Tuning a nanobody against Treponema flavodoxin

The starting design is a 113-residue nanobody that sits against helices, strands and loops of Treponema flavodoxin, using its framework as well as its three binding loops, the CDRs. Every structure and outcome here is computed rather than measured.

Target: MKKLILTLLVGGLLMTGAFAKTAFVYFSATGTTERMAKNAAHAMEADIFEIQPVQKYTKADLNWRNKKSRATVECNDPENRPAIANKIDISDYDTIVLCYPIWWGRAPKIVCTFVENQNWSGKKLGTLCTSGSSGLGKRL

Starting nanobody: QVQLQESGGGLVQAGGSLRLSCAASGNILSALFMGWYRQAPGKEREFVAAIFSGGSTNYADSVKGRFTISRDNAKNTVYLQMNSLKPEDTAVYYCASFSGDYWGQGTQVTVSS

The predicted pose of the binder on its target:
């Protein structure tokens, strides 16, 4: 069960620590994704980086029952790109595993900010998502 | 759940063109991005091109200037226009969605000299 991450690294990743340099890059609002990403990176002896928002998410921001909450407004705006406070240099890594909670059936827009500002040539991209554990749910 | 179906592969002479299509069903709007990967015989699957939810694009260096990824949201379809094809472009091309780690079955592209 400690190898759950290998099952969740769908997207064609072949983890050969001796041949590929891997980084985990995560965004976590409540700590659930952080714990999972850190456990996975440790198991694979991979480097790990946090996506740090310029404006941290508060409990009020994460209230999915409020249609005006920051997380809900961000998810409903296709062009929203929350700013990232820290620089994450992935230039030396062959494989990137993005770790994030699922918000309203989608990636949080801050993950879009990160992904869209990178050069993916020569890199493999995998994902590790947490669903329902962040406290945000989709109601139709 | 998302289902992806590639089409448009085939045999083409070097210097020729092909347009690949990836028709998506299900809830594709949740995708972080849509993209194309390829796998040549005996090699690992490699990144080709991506189109992100905001419309920006990213390309592998080996295909920049020759390949163009585009998206038609009304048709829920992603395209890969491949021009100036070379024998080294021969591979199975996979369409992928990376918010839920969905992959198509692949379409064969064969470029003969």
């Amino acid at each position: 069960m400690k190898k759950l991450i290998l099952t969740l690294l769908v997207g064609g990743l072949l983890m050969t620590g001796a041949f590929a340099k891997t980084a985990f890059v995560y965004f976590s609002a409540t700590g659930t994704t952080e714990r999972m990403a850190k456990n996975a990176a440790h198991a694979m002896e991979a480097d790990i980086f946090e996506i740090q928002p310029v404006q941290k998410y508060t409990k009020a921001d994460l209230n999915w029952r409020n249609k005006k909450s920051r997380a809900t407004v961000e998810c409903n705006d296709p062009e929203n790109r929350p700013a990232i406070a820290n620089k994450i240099d992935i230039s030396d890594y062959d494989t990137i595993v993005l770790c994030y909670p699922i918000w309203w059936g989608r990636a949080p827009k801050i993950v879009c900010t990160f992904v869209e500002n990178q050069n993916w040539s020569g890199k493999k991209l995998g994902t590790l998502c947490t669903s329902g554990s962040s406290g945000l749910g989709k109601r139709l | 759940q998302v289902q992806l179906q590639e089409s448009g592969g085939g045999l083409v002479q070097a210097g020729g063109s092909l347009r690949l299509s990836c028709a998506a069903s299900g809830n594709i709007l949740s995708a972080l991005f849509m993209g194309w990967y390829r796998q040549a015989p005996g090699k690992e699957r490699e990144f080709v091109a991506a189109i992100f939810s905001g419309g920006s694009t990213n390309y592998a260096d080996s295909v920049k200037g020759r390949f163009t990824i585009s998206r038609d949201n009304a048709k829920n379809t992603v395209y890969l226009q491949m021009n100036s094809l070379k024998p080294e472009d021969t591979a199975v091309y996979y369409c992928a969605s990376f918010s839920g780690d969905y992959w198509g079955q692949g379409t064969q592209v064969t470029v003969s000299s």

Numbering is sequential along each chain, with no antibody scheme. The binder's L32 and F52 rest on a helical patch around target V115, while its F98 and D101 reach the strand residues Y100 and T127. From the framework, F47 lies against target W120 and E44 forms a salt bridge with target K124. Each mutant is built on the best design so far, called the template.

Q: Consider F98Q in CDR3, where the phenylalanine's backbone hydrogen-bonds to target Y100. Does it raise, lower, or preserve predicted binding?

A: It roughly preserves it, and the template stays. Glutamine bonds to target Y100 and rests against T127. Binder S56 gains a bond to target E116 while binder D101 loses its bond to T127, so gains and losses may cancel.

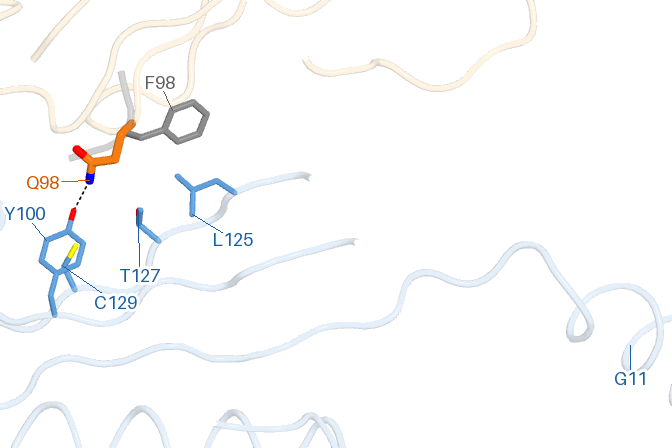
F98Q near target Y100 and T127, with the old side chain gray, the new one orange and target residues blue. These views use one predicted model apiece and draw its polar contacts as dashes; the text counts only contacts that most of the models share.

Q: Give me a call on F52E, which replaces a CDR2 ring lying against target V115 and E116: keep, cut, or indifferent?

A: Cut; predicted binding worsens. The mutant cannot be placed reliably on the target. A negative charge probably fits poorly beside a hydrophobic valine and another glutamate.

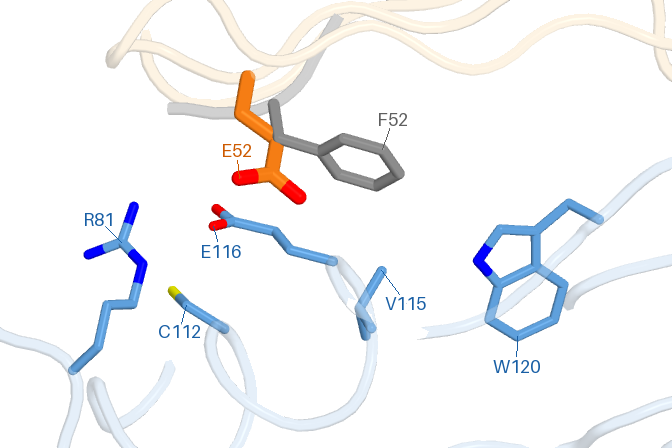
F52E overlaid on the template's pose, near target V115, E116 and W120.

Q: In CDR1, L32 nestles among target A107, V111, C112 and V115, and in CDR2, S53 hydrogen-bonds to target R81. Could you check whether L32Y with S53D gives the target a stronger partner?

A: No, a weaker one is predicted, with no dependable pose. Tyrosine may be too large for the leucine's niche, but this pair cannot tell us which mutation is responsible.

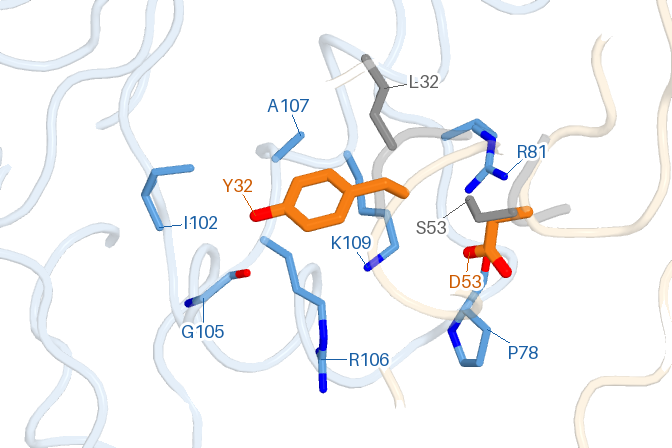
L32Y and S53D overlaid on the template's pose, near target R81, R106 and A107.

Q: S56 in CDR2 grazes target E116, and S99 in CDR3 grazes target Y100, I102 and C129. Does S56R with S99G confer improved recognition?

A: Yes, modelled recognition improves, and both enter the template. Arginine lies along target E116 and hydrogen-bonds to N117, while glycine just brushes target L9. Binder E44 and N58 give up some contact. A positive charge near the glutamate may help, as may a more flexible CDR3, but their effects are not separated.

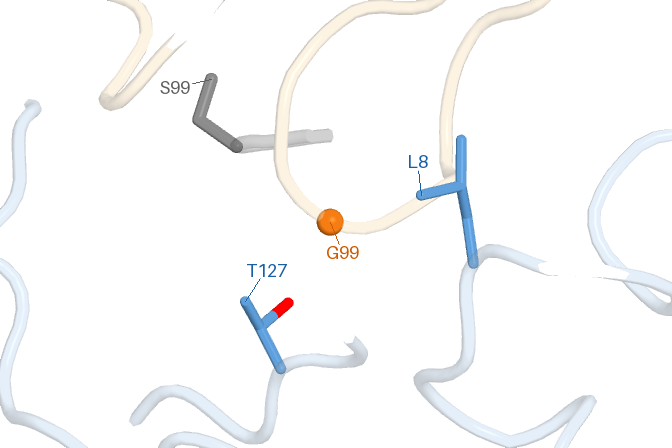
S99G with the two designs overlaid, near target L8 and T127.

Q: Consider S30N in CDR1, where serine now rests against target L140. Does it raise, lower, or preserve binding?

A: It raises predicted binding, and N30 is carried forward. Asparagine leans on target R106 and hydrogen-bonds to it. Its longer amide side chain plausibly reaches this polar loop residue more easily.

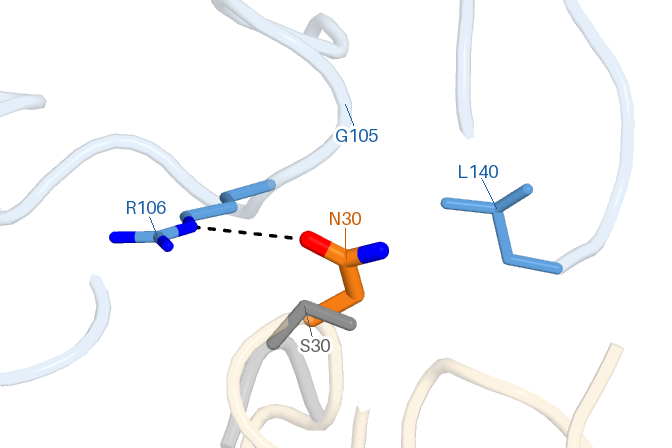
S30N near target G105, R106 and L140.

Q: Your call on L29I, at a CDR1 position with no lasting target contact: keep, cut, or indifferent?

A: Cut; computed binding worsens. Isoleucine makes no lasting contact either, and binder L32 even gains one with target Y100. The contacts do not explain the loss, though branching nearer the backbone might alter the loop's shape.

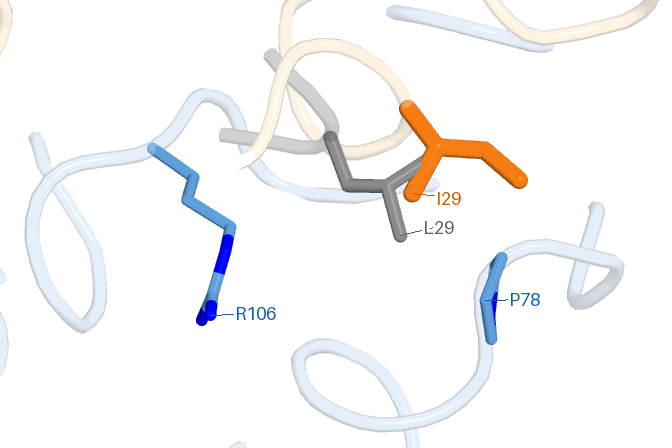
L29I with target P78 and R106.

Q: The binder's G100 in CDR3 has no regular partner on the target. Could you check whether G100Y makes a stronger binder than the template?

A: Yes, a stronger one is predicted, and it becomes the template. The new tyrosine hydrogen-bonds to the backbone of target G105, apparently spanning a gap that glycine, with no side chain, leaves open.

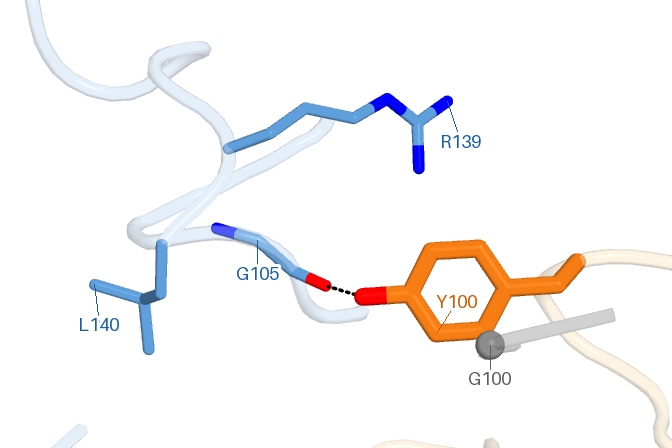
G100Y near target G105, R139 and L140.

Q: Binder R56 lies along target E116 and bonds to its backbone, while binder D101 touches target L9 and bonds to T127. Does R56N with D101Y improve recognition?

A: No, predicted recognition worsens sharply. Asparagine hardly reaches E116, although tyrosine sits against T127 and keeps that hydrogen bond. The pose shifts, and binder F98 comes away from target L125. Each mutation removes a charge and changes a size, so either could be responsible.

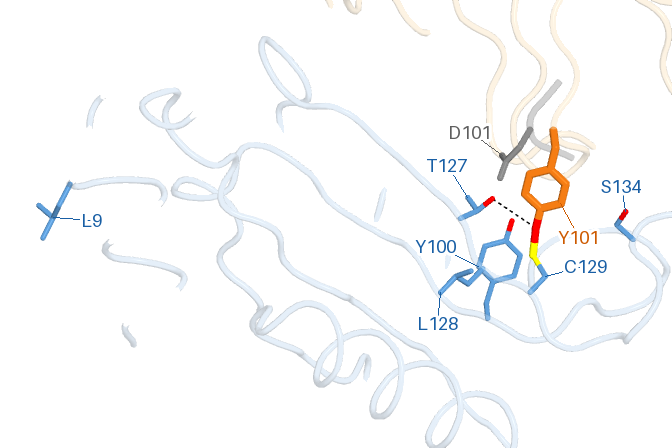
D101Y near target L9, Y100 and T127.

Q: Consider D101I alone, replacing that same aspartate beside target L9 and T127. Does it raise, lower, or preserve binding?

A: It lowers predicted binding greatly. Isoleucine rests on T127 but cannot hydrogen-bond to its hydroxyl, and a new contact between binder Y100 and target I102 does not compensate. The aspartate's compact, charged side chain seems to matter.

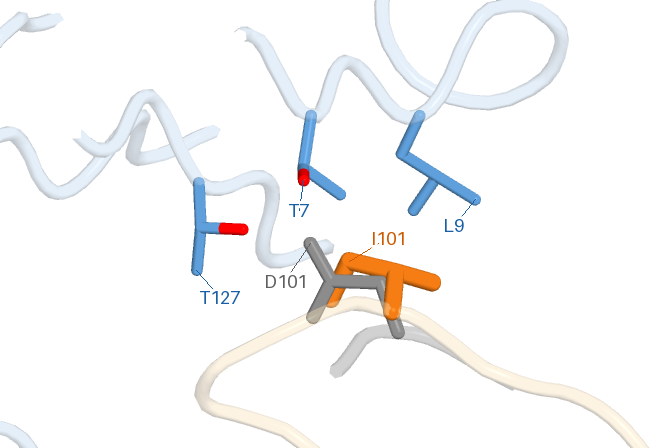
D101I near target T7, L9 and T127.

Q: Binder N30 only skims target G105 and R106 in this template, and binder D101 still meets L9 and T127. Give me a call on N30D with D101N: keep, cut, or indifferent?

A: Cut; modelled binding worsens. Yet D30 forms a salt bridge with target R106, and N101 keeps the bond to target T127, so the contacts offer no explanation. Position 101 may need its charge as well as its hydrogen bond, but N30D could also be the cause.

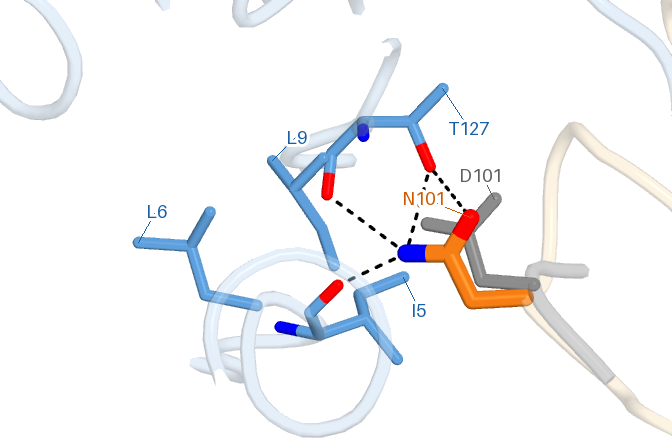
D101N near target L9 and T127.

Q: In CDR3, F98 lies against target L125, and Y102 makes no consistent contact. Could you check whether F98Y with Y102W gives the target a stronger partner?

A: No, a weaker one is expected. Binder Y98 still meets L125, and W102 finds no partner. The larger rings add no evident contact, and it is unclear why the pair does harm.

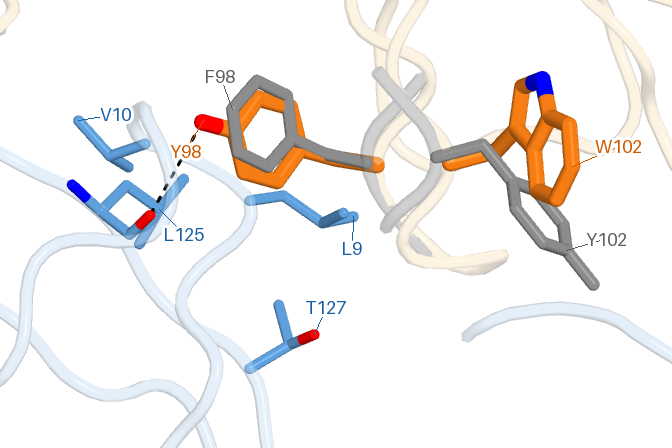
F98Y and Y102W near target L9, L125 and T127.

Q: Binder L32 remains among target A107, V111, C112 and V115. Does L32Y on its own confer improved recognition?

A: No, computed recognition is far worse, and no reliable pose emerges. This hydrophobic niche probably cannot accommodate a rigid ring with a polar hydroxyl. L32Y could therefore account for the earlier result with S53D, whose own effect remains unknown.

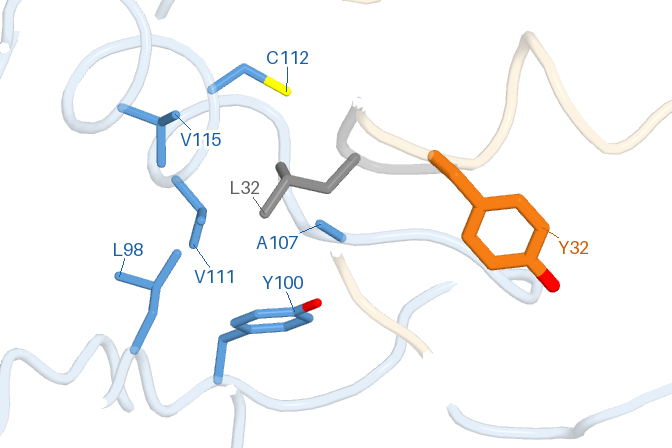
L32Y near target A107, V111, C112 and V115.

Q: Consider G54S in CDR2, where glycine lightly brushes target R81 and E116. Does it raise, lower, or preserve binding?

A: It raises predicted binding, so S54 joins the template. Serine hydrogen-bonds to target E116, and binder N58 gains a bond to target N119. A small hydroxyl likely offers the glutamate a donor without crowding the loop.

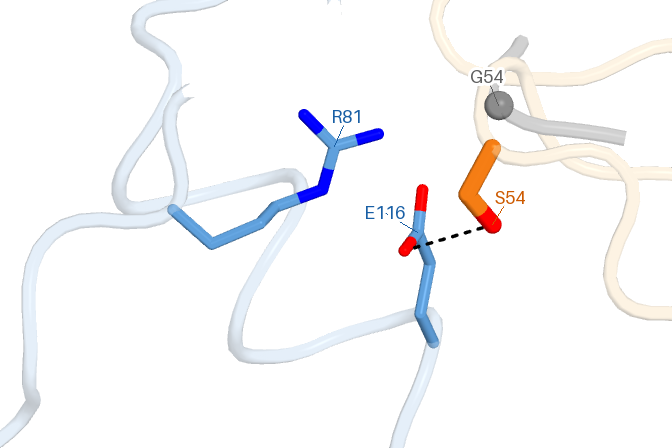
G54S near target R81 and E116.

Q: What is your call on L29S, where the binder's leucine still has no stable target contact: keep, cut, or indifferent?

A: Indifferent; predicted binding is about flat, and the template keeps leucine. Serine also stays clear of the target, while binder N30 gains a bond to target R106. Hydrophobic bulk seems unnecessary here, which fits the idea that isoleucine's problem is its shape.

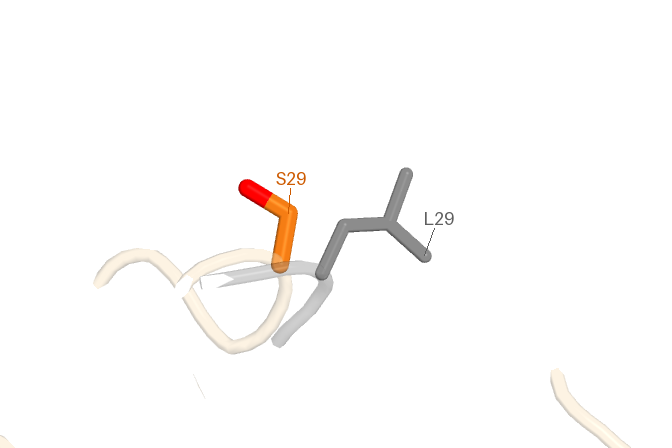
L29S, with no target residue close enough to draw.

Q: Binder S53 hydrogen-bonds to target R81. Could you check whether S53P gives the target a stronger partner than the template?

A: No, the prediction is a weaker one. Proline only grazes R81, although binder W103 gains contact with target L9. Losing the hydrogen bond is a likely cost, and proline may also constrain CDR2.

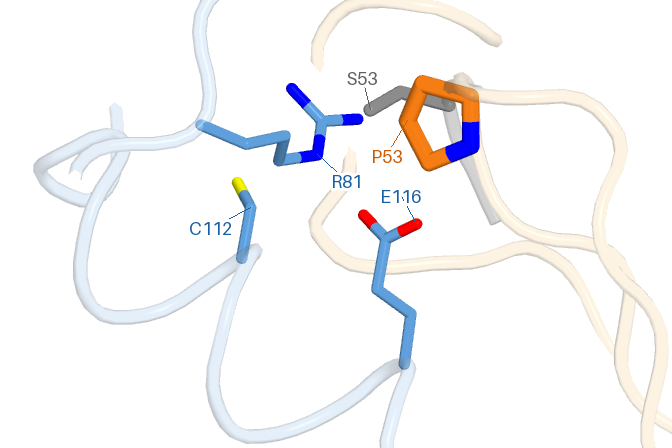
S53P near target R81, C112 and E116.

Q: Binder F52 now lies against target V115, E116 and W120. Does F52L confer improved recognition?

A: No, modelled recognition falls steeply, and the mutant has no trustworthy placement. Since both leucine and glutamate fall short, this site probably needs the broad, flat ring, and hydrophobicity alone is not enough.

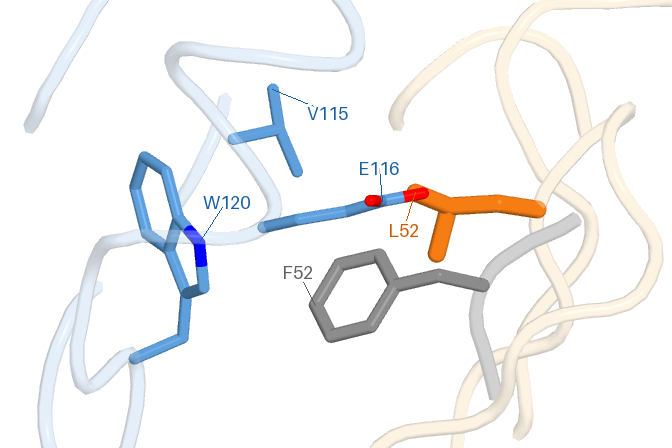
F52L near target V115, E116 and W120.

Q: Consider D101L, replacing the aspartate that hydrogen-bonds to target T127. Does it raise, lower, or preserve binding?

A: It lowers predicted binding. Leucine loses the bond and merely skims target L9. Binder Y100 gains contact with target I102, while binder N30 loses its packing against R106. As with isoleucine, a nonpolar side chain seems a poor substitute beside the threonine's hydroxyl.

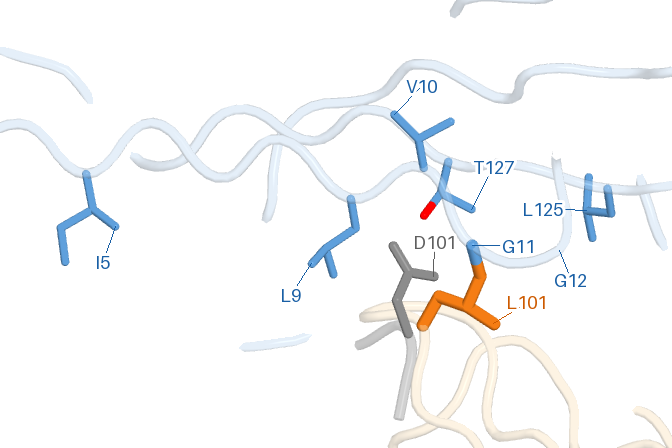
D101L near target L9, L125 and T127.

The best design carries S30N, G54S, S56R, S99G and G100Y. It is predicted to bind far better than the start, and its interface is modelled with confidence.

Final nanobody: QVQLQESGGGLVQAGGSLRLSCAASGNILNALFMGWYRQAPGKEREFVAAIFSSGRTNYADSVKGRFTISRDNAKNTVYLQMNSLKPEDTAVYYCASFGYDYWGQGTQVTVSS

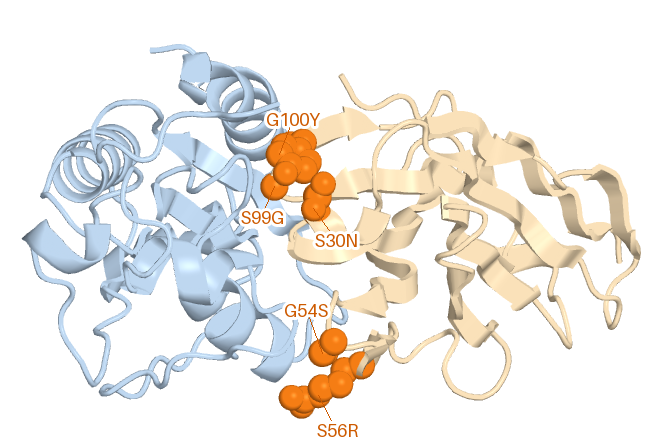
The final complex, with the target pale blue, the binder pale orange and side chains that differ from the start as orange spheres.

The predictions favor a closely fitted hydrophobic center: leucine at binder position 32 against target V111, C112 and V115, and phenylalanine at 52 against target V115, E116 and W120. Binder F33 and F98 cover target L125. Binder F47 and N58 meet target W120, and E44 pairs with target K124, though these three and F33 are untested by mutation.

Around that center, the predictions favor polar side chains that reach nearby partners: asparagine at 30 for target R106, serine at 53 for R81, serine at 54 for E116, tyrosine at 100 for the backbone of G105, and aspartate at 101 for T127. Arginine at 56 and glycine at 99, which finally bond to target E116 and Y100 respectively, are supported only as a pair.

They argue against tyrosine at binder position 32, losing the ring at 52, proline at 53, isoleucine at 29 and hydrophobic replacements at 101. Overall, they favor preserving the central fit and adding hydrogen bonds where small binder residues leave room at its edges.